The target, a cupin domain-containing protein from Micrococcaceae, poses a mixed chemical problem. Its site combines helices and loops, with small alanines and larger nonpolar groups lying among glutamates and arginines. A nanobody has to cover the greasy parts while accommodating the charges between them.

Target: MTTQQLTAPFPGAVALTRLGVYDWEAADGVCGGSPHMHTASTEAYLVLSGRGRVETIRSSGFDSYDLAPDDLLWFSPGTIHRLVNEDNLEILAIMQNGGLPEAGDAVMTFCPDILASPERYARAASLAAAPPPGSPEDAARTRRDAAMAGYQVLKDAALAGQSDLVEQFQRDAVRLVQARLPEWQALWEETIAPEAARTGSWLKELAEGRFPHFAEAAVARSRANGPKQIFGMCGRLQKWDTGELA

Starting nanobody: QVQLQESGGGLVQAGGSLTLSCAVSGLRFSLADFGWFRQAPGKEREFVAAILSFGDVTYYTDSVKGRFTISRDNAKNTVFLQMNSLKPEDTAVYYCAALRSGGWGAITEAEFYKYWGQGTQVTVSS

The two are predicted to dock like this:
Amino acid sequence: MTTQQLTAPFPGAVALTRLGVYDWEAADGVCGGSPHMHTASTEAYLVLSGRGRVETIRSSGFDSYDLAPDDLLWFSPGTIHRLVNEDNLEILAIMQNGGLPEAGDAVMTFCPDILASPERYARAASLAAAPPPGSPEDAARTRRDAAMAGYQVLKDAALAGQSDLVEQFQRDAVRLVQARLPEWQALWEETIAPEAARTGSWLKELAEGRFPHFAEAAVARSRANGPKQIFGMCGRLQKWDTGELA
Amino acid sequence: QVQLQESGGGLVQAGGSLTLSCAVSGLRFSLADFGWFRQAPGKEREFVAAILSFGDVTYYTDSVKGRFTISRDNAKNTVFLQMNSLKPEDTAVYYCAALRSGGWGAITEAEFYKYWGQGTQVTVSS
């Protein structure tokens, strides 16, 4: 039994991130983030302010969805997606399986030779400082542009009605992460899966007129992380400490 | 609780070698990225080396390339910094740091590391 803390766990093992989408132009003249795909996690966007869109590529083709304040959009694993910033787009990203995307369940659309090698992928995905006078921001922009280079090939193929390259990217992404699946499984079993199991246990107790979990009723609160900008795949991030998995 | 405990520091003559160790507990070691930072008196903490969980990719600041080697032993939950050809300017308190992620953060910047050890002193005499 993993030692637990403490206060009320955050609902549904969900992770929240406030995201200011990048306003850096890519080679296609469009501002936005690094295109990528999750293999096991659903993601949702709640638009807080500004304007933009999300481009998606699936085996069924390319789609684009406009984003305006109060829009709520979500997509399941296997959806390649790119956030586009048209006017100061800010979103609340809501992520299934908090901890798992951070452990690597987010595969950027780099070119195939990078995807074929865990070492090359890790170097391309890292924000290790560019040679002087590089900065974390410069590294994040460089990474975004590298992901866009691969993405453009996938988008062009999808717009031409061809699914082969998208499906190959999906296979390559799975192959890339396979070595980490035992650790992802363990993380999920120890931290995420118990959330649903707890509710099941409570429902059984309640059916018998018992409520021992009420004695452990608790309130938790958190504030978003401090003033330093964090450069994520798609924008500048602000996160809450919600009892994240160690 | 996540804990990082450095050891192996000490006094050594220029040209000598030391191995620093960082024992890690309370954290899924194989999914974490690790870094070594150092801080000389009166200076800001600076990046020395990092090792990513994905691909075992390593990074080094220019002044230590070829002399220092970072490595990890997942079975022992321990990160190492092998320091060879030590120079007086390597004198500093050395800190082990960890970030539980897929290696996608700014691993050379101290503010992106969540967990820190208390440091171990390395002194290189001329």

All structures and mutational effects here are computational predictions, not measurements. Numbering runs sequentially along each chain rather than following an antibody scheme. Each mutant is made from the running best and compared with it.

## F54D and F112M

With F54D in CDR2 and F112M in CDR3, the nanobody is predicted to bind far worse, so the starting design stays. F54 lay against target P118, L176 and R180, and F112 against target Q229 and I230. The mutant cannot be placed reliably, leaving its contacts unknown. Putting a charge on a largely nonpolar patch is a plausible cost, but the two mutations cannot be separated.

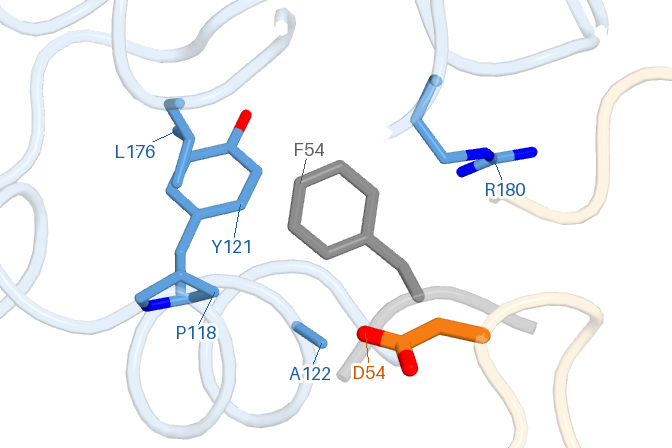
F54D near target P118, L176 and R180, with the old side chain gray, the new one orange and target residues blue. Each close-up shows one of several predicted models, with close polar atoms joined by dashes; the description keeps to bonds found in a majority of the models.

## G103F

G103F, in CDR3, is predicted to bind better and becomes the running best. The glycine only grazed target A125 and S126, whereas the ring rests on target Y121 and A125. Covering this nonpolar surface apparently outweighs the loss of backbone hydrogen bonds from binder G102 and G105.

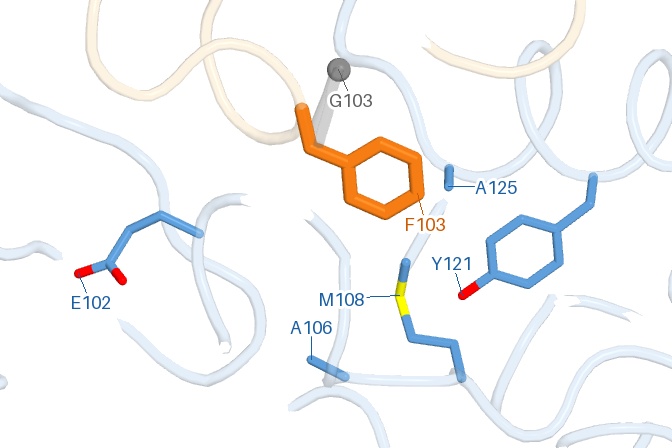
G103F with target Y121 and A125.

## G55A

Predicted binding improves with G55A in CDR2, which is carried forward. The glycine was in marginal contact with target P118 and E119, and the alanine now sits against P118. A methyl group probably suffices to close a small gap beside the proline ring.

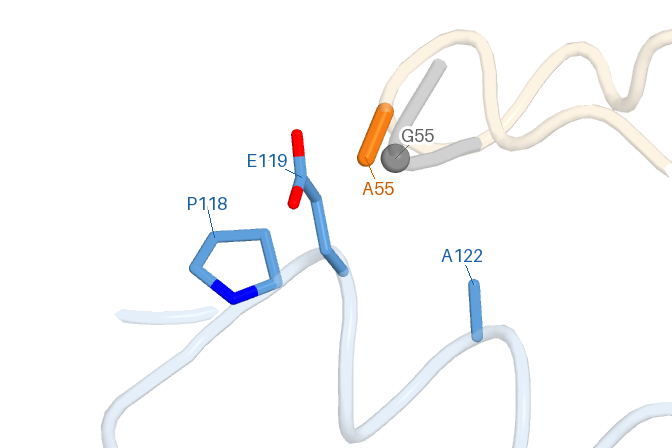
G55A beside target P118, E119 and A122.

## V57D

The CDR2 mutant V57D is predicted to bind far worse and is dropped. Valine touched target E119, A122 and R123. Aspartate keeps the latter two and forms a salt bridge with R123, but loses E119, while binder F103 slips off target A122. The new ion pair may not repay the cost of desolvating a carboxylate close to a glutamate.

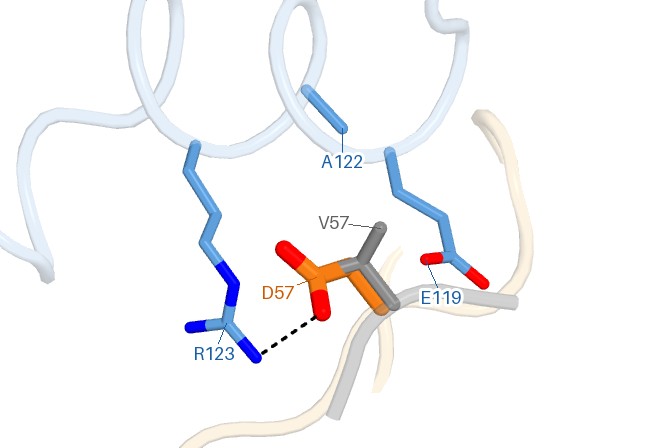
V57D among target E119, A122 and R123.

## Y59L

Y59L, also in CDR2, gives worse predicted binding and is not kept. The tyrosine hydrogen-bonded to target S126 and lay against target A128, while leucine merely brushes target R123 and A128. It seems too short to span the gap.

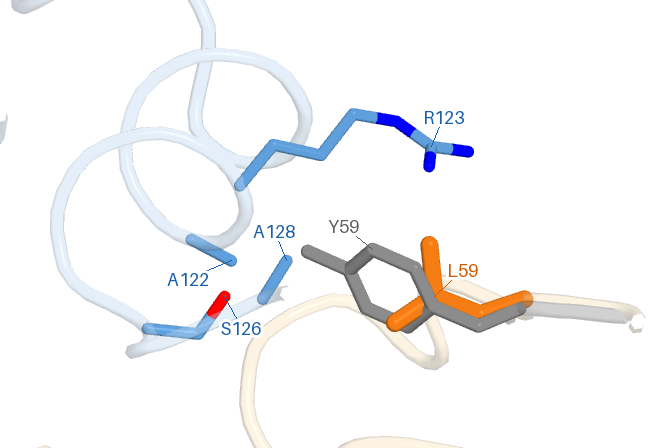
Y59L with target R123, S126 and A128.

## F103Y and W104N

Pairing F103Y with W104N in CDR3 leaves predicted binding about the same, and the running best stands. Tyrosine keeps the phenylalanine's contact with target A125 and its backbone hydrogen bond to target R143, but trades target Y121 and A122 for target A106 and M233. W104 only skimmed the surface in the running best, and asparagine finds target L237. Binder Y59 also loses its hydrogen bond. Either both mutations are tolerated or their effects cancel.

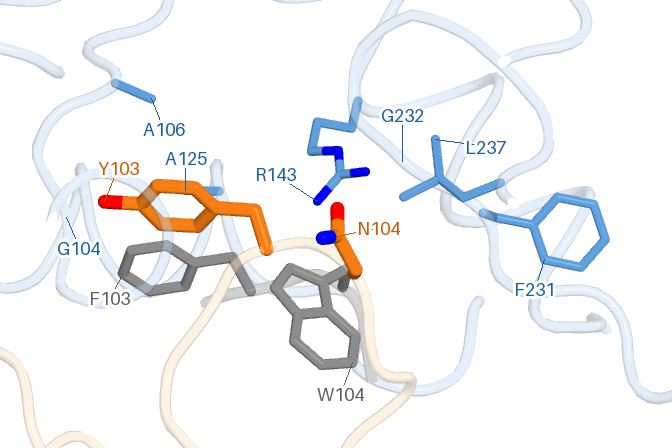
F103Y and W104N with target A106, A125, R143 and L237.

## Y59W

The CDR2 mutation Y59W is predicted to bind about as well as the running best, which keeps its tyrosine. The indole gives up the hydrogen bond to target S126 but lies across target R123, S126 and A128. Taken with the leucine result, this suggests that a large aromatic surface can stand in for the hydroxyl.

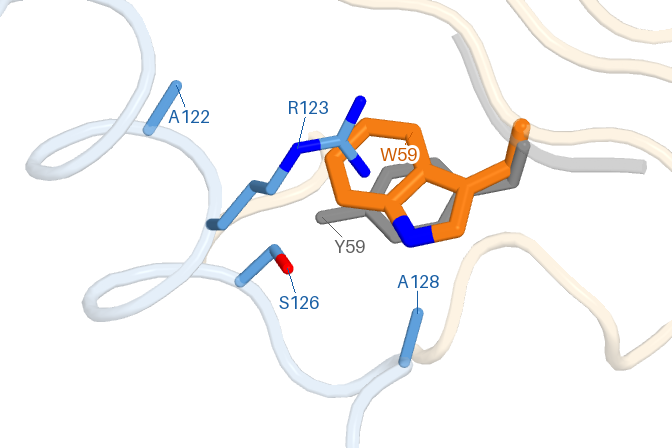
Y59W with target R123, S126 and A128.

## L31A

Shortening a CDR1 side chain with L31A is predicted to weaken binding, so leucine stays. It reached target A103 and E183, whereas alanine hardly meets E183. Binder R28 and S30 also lose packing against target L187 and E183, respectively, so the leucine's bulk may help seat the whole loop.

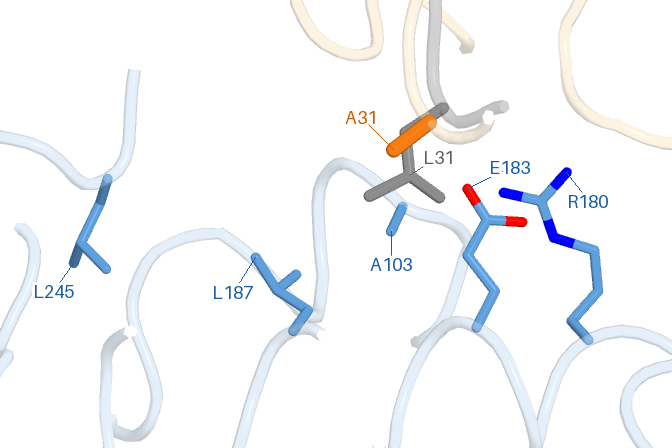
L31A near target A103, E183 and L187.

## R28I

R28I, another CDR1 mutant, is predicted to bind worse and is set aside. Isoleucine preserves the arginine's packing on target L187 and E190, but the salt bridge to E190 and a backbone hydrogen bond with target A246 are gone. Nonpolar contact alone appears insufficient next to this acid.

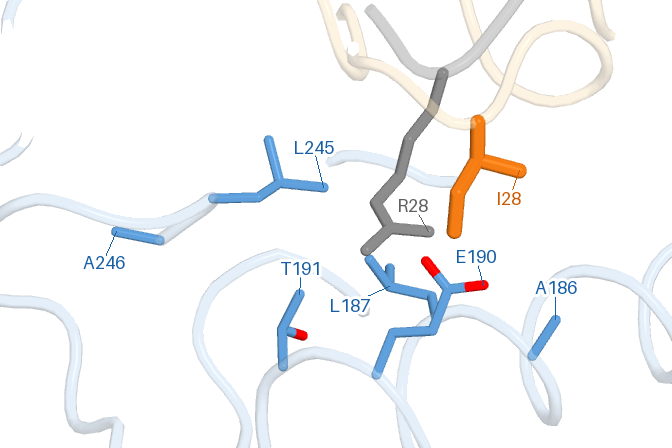
R28I with target L187, E190 and A246.

## T108N

With T108N in CDR3, the nanobody is predicted to bind better, making this the running best. Threonine had only a glancing contact with target A128. Asparagine nestles against target A128 and A129 and hydrogen-bonds to the A129 backbone, probably helped by its amide's longer reach. Nearby, binder G102 gains a backbone hydrogen bond with target L127, and binder W104 meets target L237.

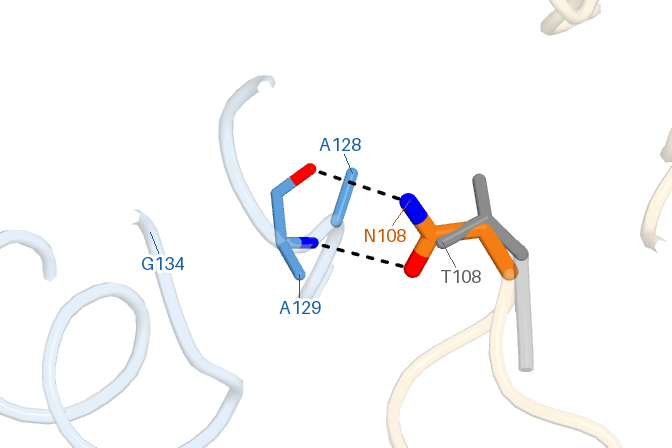
T108N beside target A128 and A129.

## S101E and A106V

Together, S101E and A106V in CDR3 improve predicted binding, and both are carried forward. Serine scarcely reached target E102, while glutamate lies against target I230 and forms a salt bridge with target K239. Valine keeps the alanine's contact with target P136 and adds target L127. The backbone hydrogen bond to L127 also passes from binder G102 to G105. Charge pairing and fuller nonpolar packing are both plausible contributors, and neither can be credited alone.

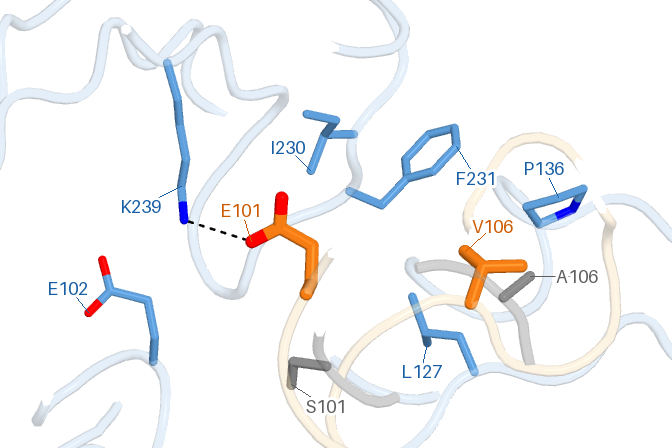
S101E and A106V with target L127, P136, I230 and K239.

## R100P and V106A

The CDR3 pair R100P and V106A is predicted to bind worse, so neither is adopted. Arginine had little contact with target I230, and proline makes no consistent contact at all. Returning to alanine retains target P136 but gives up target L127, and binder E101 also comes away from I230. Lost packing could be responsible, as could proline's restriction of the loop backbone, so this does not isolate the valine's value.

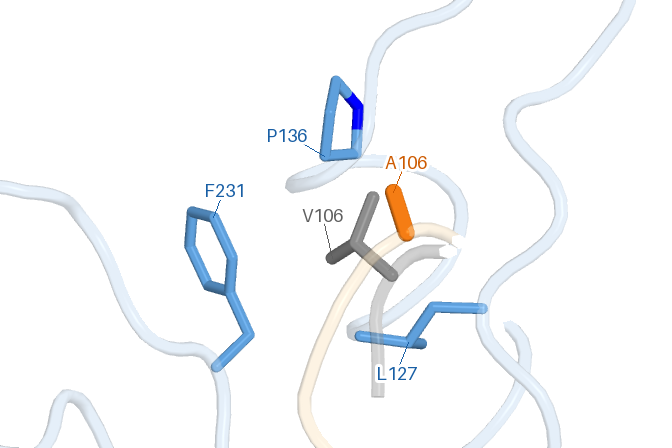
V106A with target L127, P136 and F231.

## V57E

Predicted binding falls with V57E in CDR2, and valine is retained. Like aspartate, glutamate keeps target A122 and R123 and forms a salt bridge with R123, yet loses the valine's contact with target E119. Binder Y59 also leaves target A128. Two acids faring poorly suggests that negative charge is unwelcome here, even with an arginine on offer.

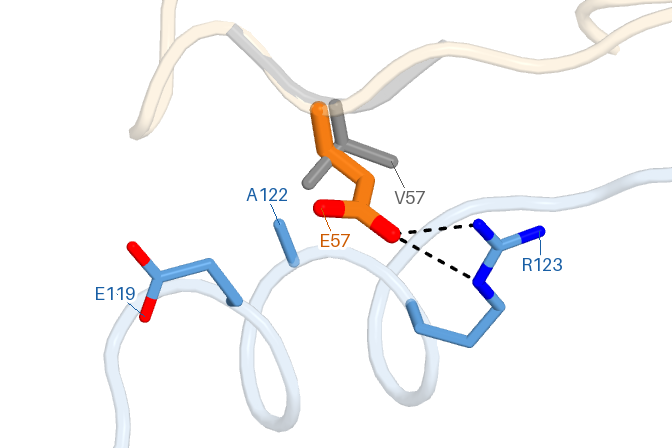
V57E among target E119, A122 and R123.

## F112Q

F112Q in CDR3 is predicted to bind worse, leaving the running best unchanged. The phenylalanine, by now resting on target F231, gives way to a hydrogen bond with the backbone of target Q229. The salt bridge between binder K114 and target E244 disappears too, as do binder R28's contacts with target A246. One polar bond seems a poor exchange for the aromatic contact and these wider losses.

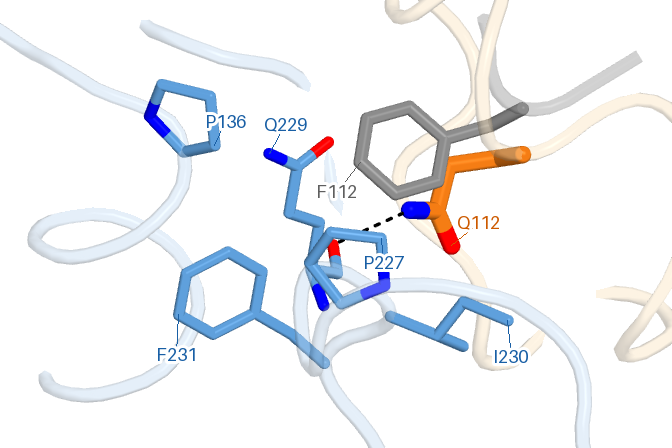
F112Q near target Q229, I230 and F231.

## What this target wants

The best design overall carries G55A, S101E, G103F, A106V and T108N. It is predicted to bind far better than the starting nanobody, with a confidently modelled interface.

Final nanobody: QVQLQESGGGLVQAGGSLTLSCAVSGLRFSLADFGWFRQAPGKEREFVAAILSFADVTYYTDSVKGRFTISRDNAKNTVFLQMNSLKPEDTAVYYCAALREGFWGVINEAEFYKYWGQGTQVTVSS

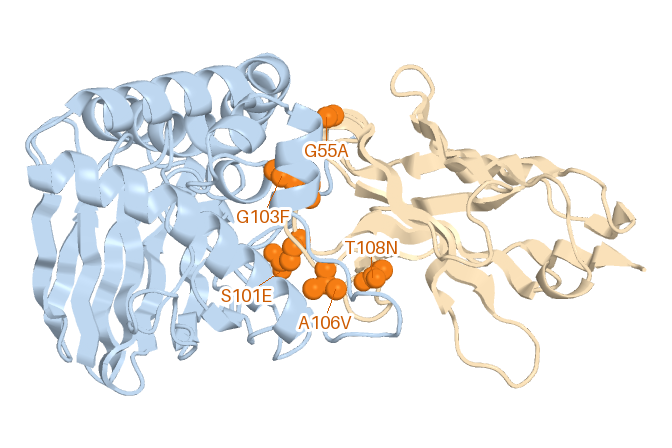
The final complex, with the target pale blue, the binder pale orange and side chains that differ from the start as orange spheres.

In CDR1, the predictions favor a positive side chain at binder position 28, facing target E190, and leucine's bulk at 31. In CDR2, they favor nonpolar cover for the target stretch from P118 to R123, supplied by binder A55, V57 and probably F54, with a large aromatic at 59.

In CDR3, they favor aromatic rings at binder positions 103 and 112, against target A125 and F231, and an amide at 108 that reaches the target A129 backbone. Binder E101 and V106 are favored as a pair, meeting target K239 and L127.

The changes to avoid, by these predictions, are acids at binder position 57, smaller aliphatic residues at 31 or 59, isoleucine at 28 and glutamine at 112. A new salt bridge or hydrogen bond is not enough when it comes at the expense of existing packing.